Side-chain replacements in a minibinder against an acyl carrier protein

Our target is an acyl carrier protein from Streptomycetaceae: MEPVYDVMTRLLTEHFGVPEDQIRPDATFEALEFDSLARLELGMVLADTFGVSLPEDQVDMTLAEAAEHLTAAVGAAAAAESLQKAVR

Our starting design is a helical minibinder of 88 residues: MPPEQRARLMRRMKGLAKDLRLGHRAYRRNERFANEEELLRWVYGQYSALRAQLDEEEQRELDRTFQQYLAALRRELVRLARERAAAA

The two are predicted to dock like this:
């Protein structure tokens, strides 16, 4: 399975047109000039790609932090899917 | 909603979100739209054109997403207006 960071950063370059030289683990979405509209669109793209997304509020995350959050969220979703329906 | 139908709707909504982001960016850069009214008229035109092609269930999903977009757009337009007033 390709690392979440690599998939996410490819989306940033291919979908959002972020120059590759601005893609670094310590870059923030604010530094990449993502405004409220871009962040809303990003949420939709990430949900389509990973089944989960980043926090809805404006969060000044680095790309590394975002990848970690998505990795954890994917894992949590997989664990939740494995749970059986409540006995009720 | 069938999975194939949902996937097509998601692609169209992502495309709309991207078009609207680029239109707003062009407005911010003084490259398109003479004023906020022109931008908003165009935004609603894009939304209405897509909406007209959708069934009722799809329209409900589009409407919800568009309300989130409008909220984000209003915040960005207020910010831009304040920046321009401060520069004058």

Let's begin with the site, which is mostly helical. The target offers nonpolar side chains at Phe16, Leu37, Ala38, Leu40, Met44 and Val45. Among them sit the polar His15 and Ser36 and three acids: Glu41, Asp48 and, in a loop, Asp35. Every structure and binding outcome here is computed rather than measured.

Each mutant carries one replacement in the binder and is compared with the best design so far, which we call the current lead. At first that is the starting design, which cannot be placed on the target with confidence.

1. Variant Glu76Lys has lower predicted affinity for the target than the current lead. The replacement turns a negative charge on the binder's third helix into a positive one, which might seem a good match for an acidic site. But neither design has a reliable placement, so we have no contacts to explain the result. Glu76 stays.

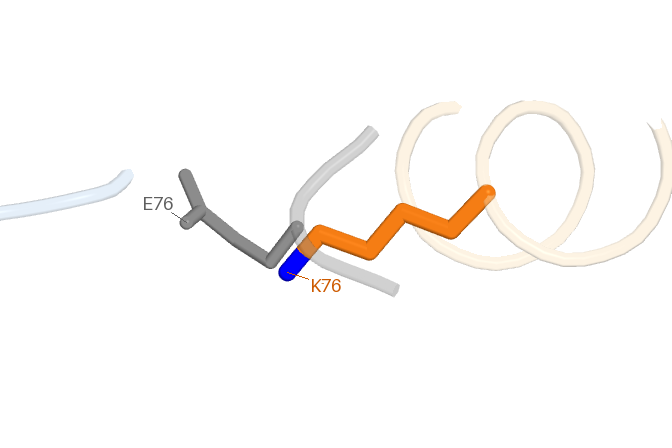
Glu76Lys, with the old binder laid onto the new pose, shows the old side chain in gray and the new in orange, while target residues, blue in other close-ups, are too distant to draw. In every panel, a dashed line is a polar contact in that particular model; the text follows the consensus of the predictions, so the two can differ.

2. The bottom line on Ala72Ile is poorer predicted binding. Here a methyl group on the third helix gives way to a larger, branched side chain. The binder's position is uncertain both before and after, so crowding is only a guess. We keep Ala72.

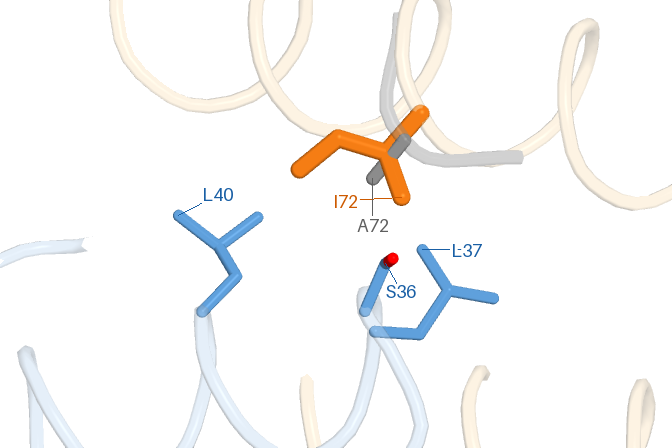
Ala72Ile is shown with the target's Ser36, Leu37 and Leu40.

3. For binding to the target, Lys14Ala is predicted to be harmful. It removes both a positive charge and a long hydrocarbon stem from the binder's first helix. With no dependable model of either complex, we cannot say which loss matters. The starting design remains the current lead.

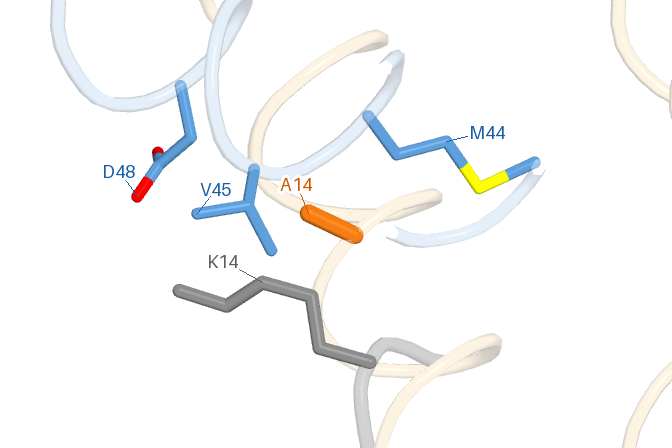
Lys14Ala is shown with the target's Met44, Val45 and Asp48.

4. If Arg79Lys is engineered into this binder, the target is expected to find it a tighter partner. The replacement keeps the positive charge at this spot on the third helix, and Lys79 makes no consistent contact with the target, so its contacts do not explain the gain. This mutant becomes the current lead, and we now have a modelled interface to read.

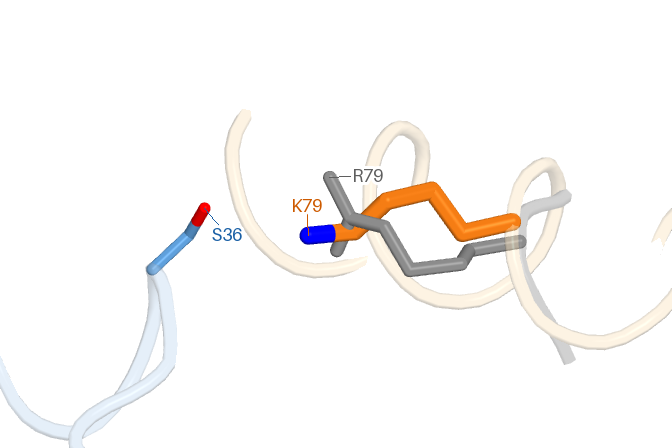
Arg79Lys is shown with the target's Ser36.

5. Variant Ala72Tyr has far lower predicted affinity than the current lead. The binder's Ala72 nestles against the target's Ser36 and Leu40, whereas the tyrosine mutant has no convincing placement. Isoleucine also fared worse here, so we can infer that there is little room for more than a small side chain. Ala72 stays.

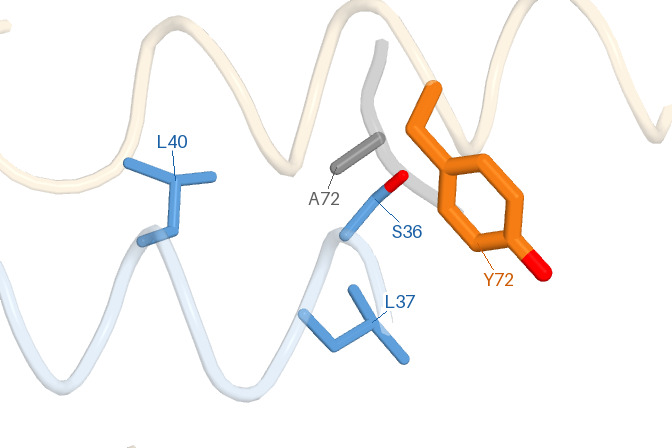
Ala72Tyr is laid onto the earlier design's pose, with the target's Ser36, Leu37 and Leu40.

6. The bottom line on Lys14Trp is poorer computed binding. In the current lead, Lys14 does two jobs: it lies against the target's Met44, Val45 and Asp48, and it forms a salt bridge with that aspartate. With tryptophan, the arrangement of the complex becomes uncertain. The charge is gone, and the broad, rigid ring probably fits this patch poorly. We set the mutant aside.

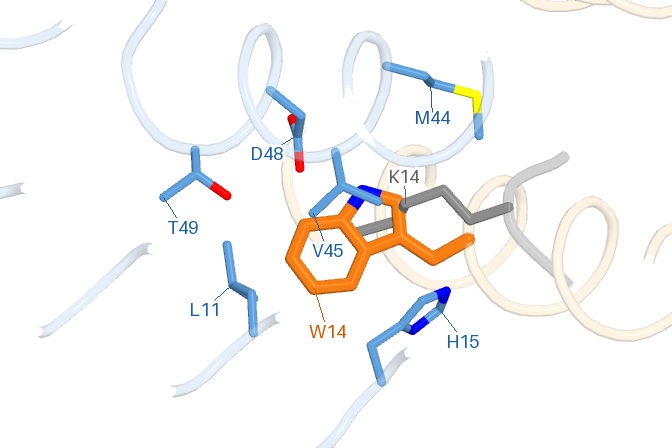
Lys14Trp is shown with target residues including His15, Met44, Val45 and Asp48.

7. For binding to the target, Arg21Phe is predicted to be very harmful. Arg21, on the binder's first helix, rests against the target's Phe16 and Ala38 and makes a salt bridge with Glu41. Phenylalanine offers nonpolar surface but cannot pair with an acid, which may be why this mutant finds no reliable position. Arg21 stays.

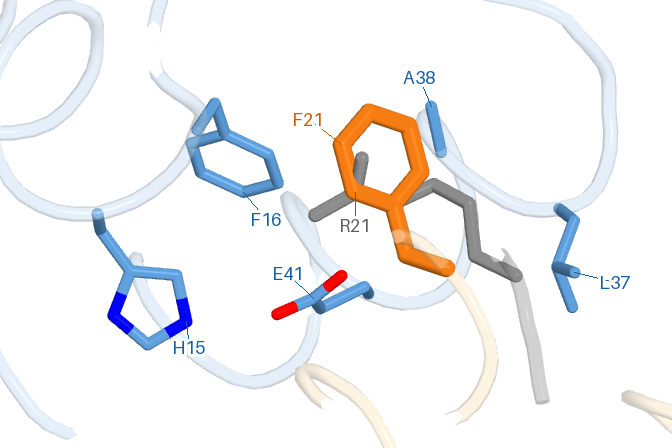
Arg21Phe is shown with target residues including Phe16, Ala38 and Glu41.

8. If Lys14Phe is built into the binder, the target is expected to find it a looser partner. This time we can see what changes. Where lysine reaches the target's Met44, Val45 and Asp48, phenylalanine touches only Val45, and the salt bridge is lost. The ring seems to give up the charge pair with no extra packing in return. The current lead is unchanged.

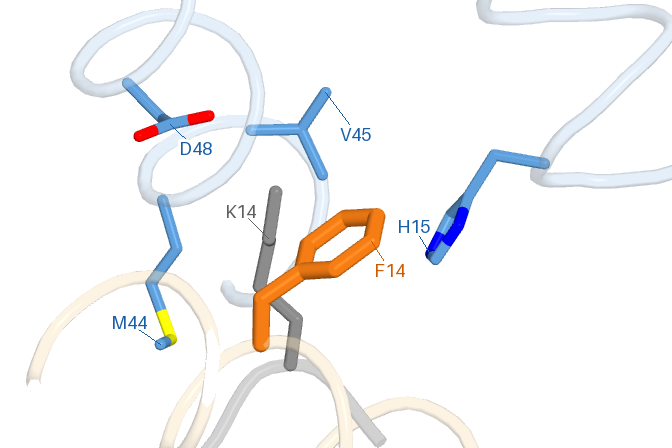
Lys14Phe is shown with the target's His15, Met44, Val45 and Asp48.

9. Variant Ala17Asn has much lower modelled affinity than the current lead. Ala17, on the binder's first helix, sits against the target's Glu41, the same acid that pairs with the binder's Arg21. With asparagine, no trustworthy complex emerges. A larger, polar side chain plausibly crowds that glutamate and disturbs the pairing. We keep Ala17.

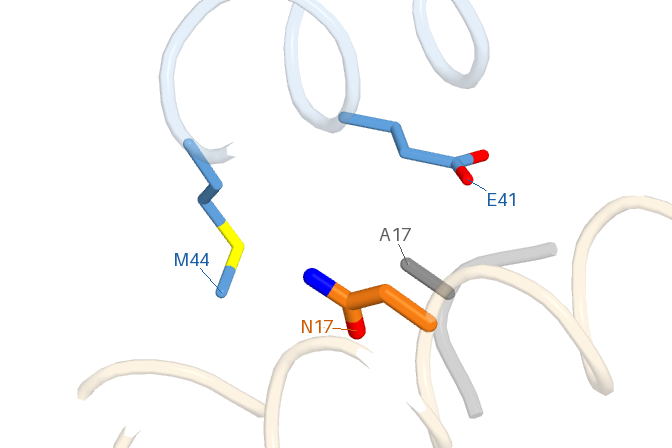
Ala17Asn is shown with the target's Glu41 and Met44.

10. The bottom line on Tyr69Ile is greatly improved predicted binding. On the binder's third helix, Tyr69 leans on the target's Leu37, whereas Ile69 meets Leu40. Notice that Leu37 is still covered, because the binder's Arg21 and Ala72 both gain contact with it. A reasonable reading is that exchanging the bulky ring for a compact nonpolar side chain lets both helices settle around these leucines. This mutant, carrying Tyr69Ile/Arg79Lys, becomes the current lead.

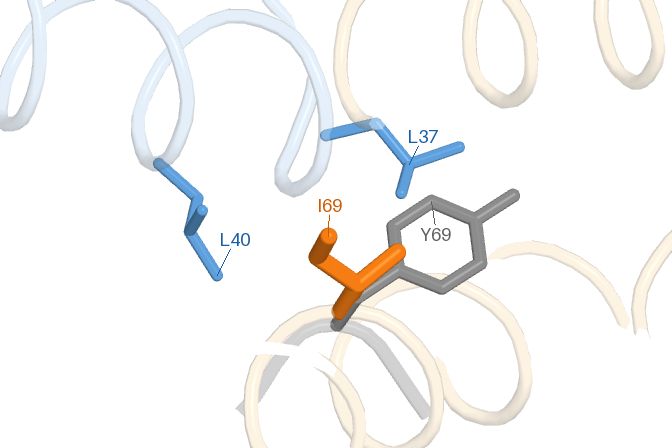
Tyr69Ile is shown with the target's Leu37 and Leu40.

11. For binding to the target, Glu76Tyr is computed to be very harmful. The binder's Glu76 lies against the target's Asp35, and two neighboring negative charges look like a liability. But Glu76 also touches the target's Ser36 and hydrogen bonds to both its backbone and its side chain. The tyrosine mutant cannot be placed reliably, suggesting that those bonds outweigh any repulsion. The earlier result with lysine fits that view, and Glu76 stays.

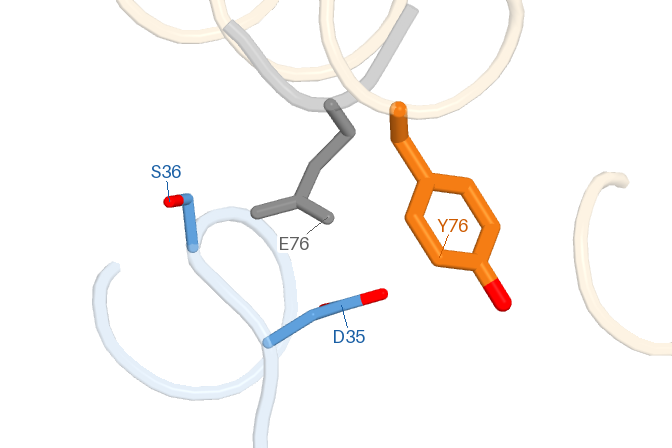
Glu76Tyr is shown with the target's Asp35 and Ser36.

12. If Arg21Tyr is engineered into this binder, the target is predicted to find it a far looser partner. Arg21 now lies across the target's Phe16, Leu37 and Ala38 while bridging to Glu41, and with tyrosine the binding mode is unresolved. Adding a hydroxyl to an aromatic ring apparently does not make it a substitute for a flexible, charged side chain. We keep the current lead.

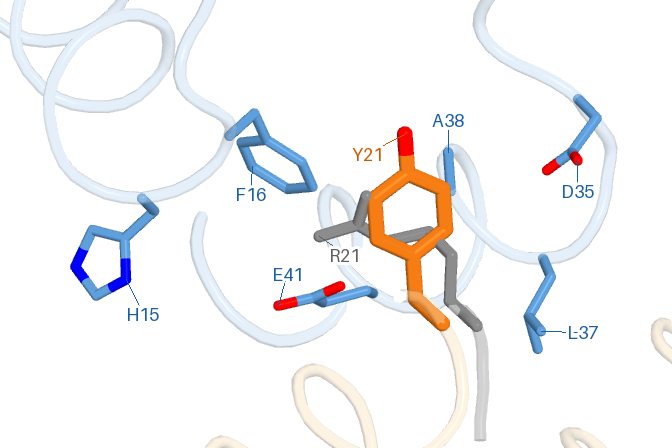
Arg21Tyr is shown with target residues including Phe16, Leu37, Ala38 and Glu41.

13. Variant Arg21Asn has far lower predicted affinity than the current lead. Asparagine is polar but short and neutral, and again we get no credible placement. Since a small amide and both rings all fare badly, bulk alone is an unlikely explanation. The position probably needs arginine's reach across the nonpolar patch together with its charge for the target's Glu41. Arg21 is retained.

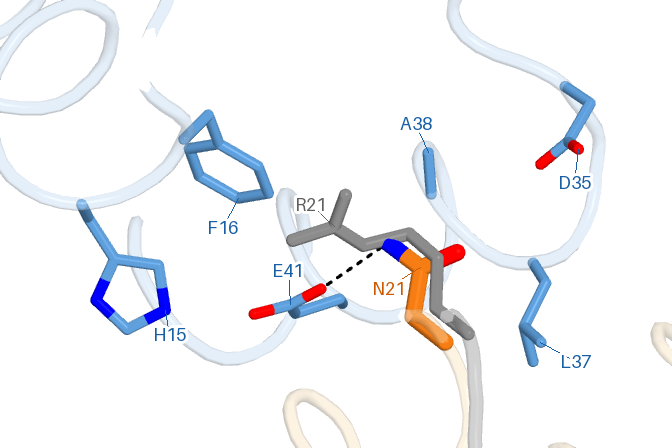
Arg21Asn is shown with target residues including Phe16, Leu37, Ala38 and Glu41.

14. The bottom line on Lys14Ile is improved predicted binding. Isoleucine gives up the salt bridge but keeps contact with the target's Met44, Val45 and Asp48. Nearby, the binder's Met10 gains contact with Met44 and Asp48, and its Lys18 now rests on the target's His15. Recall that alanine, tryptophan and phenylalanine all did worse than lysine. The inference is that the charge is dispensable when the side chain has a suitable size and shape. Ile14 joins Ile69 and Lys79 in the current lead.

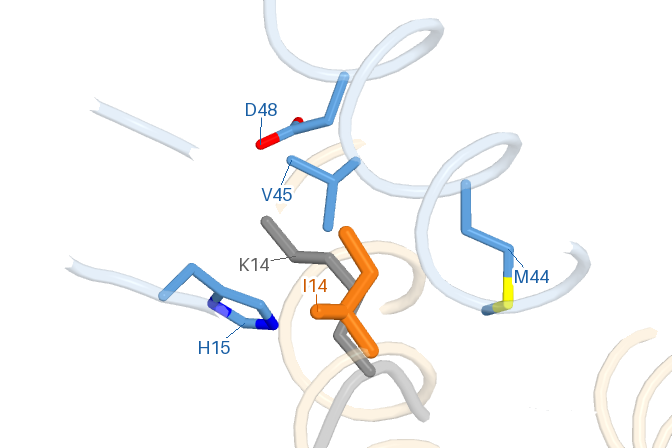
Lys14Ile is shown with the target's His15, Met44, Val45 and Asp48.

15. For binding to the target, Lys18Arg is predicted to be essentially inconsequential. From the binder's first helix, either residue hydrogen bonds to the backbone of the target's His15 and lies against His15 and Glu41. These two long, positive side chains appear to do the same job, and we stay with Lys18.

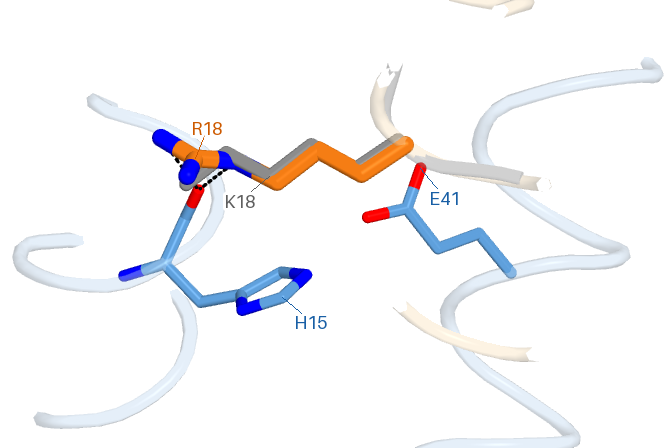
Lys18Arg is shown with the target's His15 and Glu41.

16. If Arg75Ile is built into the binder, the target is expected to find it much the same partner. Arg75, on the third helix, only grazes the target's Ser36. Isoleucine makes fuller contact there, and the binder's Glu76 picks up the target's Leu37. The added contacts bring no clear advantage, perhaps because position 75 is at the rim of the interface. Arg75 stays.

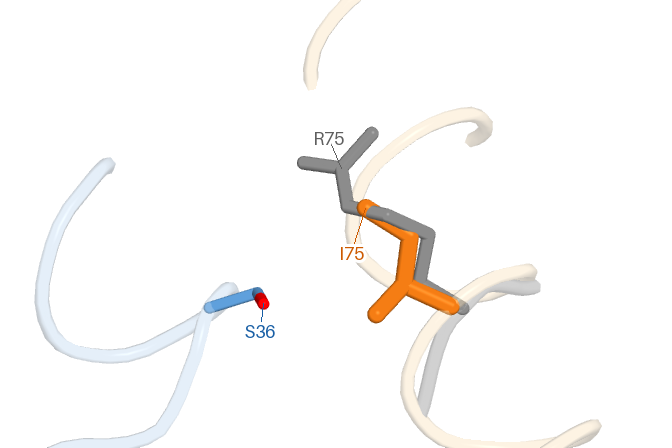
Arg75Ile is shown with the target's Ser36.

17. Variant Ile14Asn has far lower computed affinity than the current lead. Asparagine still touches the target's Met44 and Val45 but loses Asp48. The binder's Met10 also lets go of Met44 and Asp48, although its Ala17 gains contact with Met44. Asparagine is only somewhat smaller than isoleucine, so a likely cost is pressing a polar amide onto nonpolar surface. We keep Ile14.

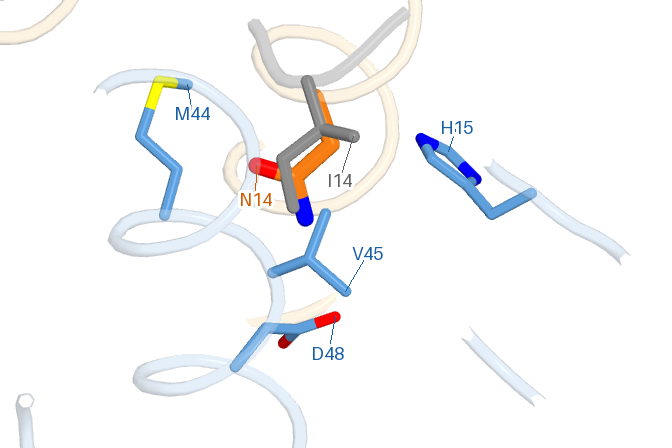
Ile14Asn is shown with the target's His15, Met44, Val45 and Asp48.

The best design of the series therefore carries Lys14Ile/Tyr69Ile/Arg79Lys. It is predicted to bind far better than the start, and its interface is modelled with confidence.

Here is its sequence: MPPEQRARLMRRMIGLAKDLRLGHRAYRRNERFANEEELLRWVYGQYSALRAQLDEEEQRELDRTFQQILAALRRELVKLARERAAAA

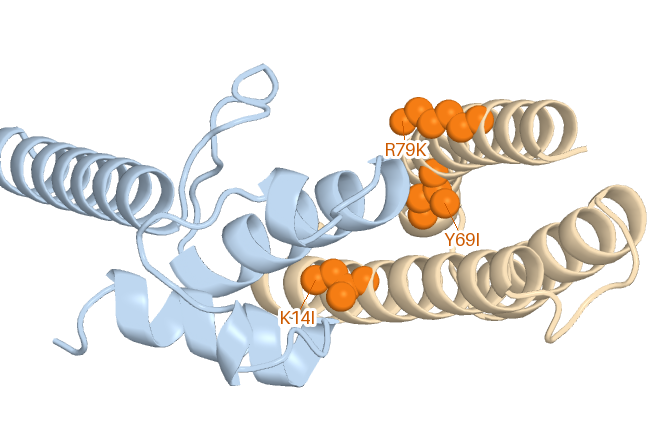
The final complex has the target in pale blue and the binder in pale orange, with side chains that differ from the start as orange spheres.

So what does this target want from a binder? On the first helix, the predictions favor a medium-sized aliphatic side chain at position 14 against the target's Met44 and Val45, a small one at 17 beside Glu41, lysine or arginine at 18 for His15, and arginine at 21 to cover nonpolar surface while pairing with Glu41. On the third helix, they favor isoleucine at 69 against the target's Leu40, alanine at 72 beside Ser36 and Leu37, and glutamate at 76 to hydrogen bond with Ser36. They also prefer lysine to arginine at 79, for reasons the contacts leave open.

Other binder residues complete the modelled interface, though their preferences are untested. Met10 and Thr65 meet the target's Met44, Arg11 forms a salt bridge with Asp48, His24 and Leu73 cover Leu37, and Gln68 touches Leu40.

The predictions argue against aromatic rings at binder positions 14, 21, 69, 72 and 76, and against asparagine at 14, 17 and 21. They also discourage trimming 14 to alanine, enlarging 72 or reversing the charge at 76. Overall, they favor compact, well-fitted nonpolar side chains, with the polar contacts of Arg21 and Glu76 left intact.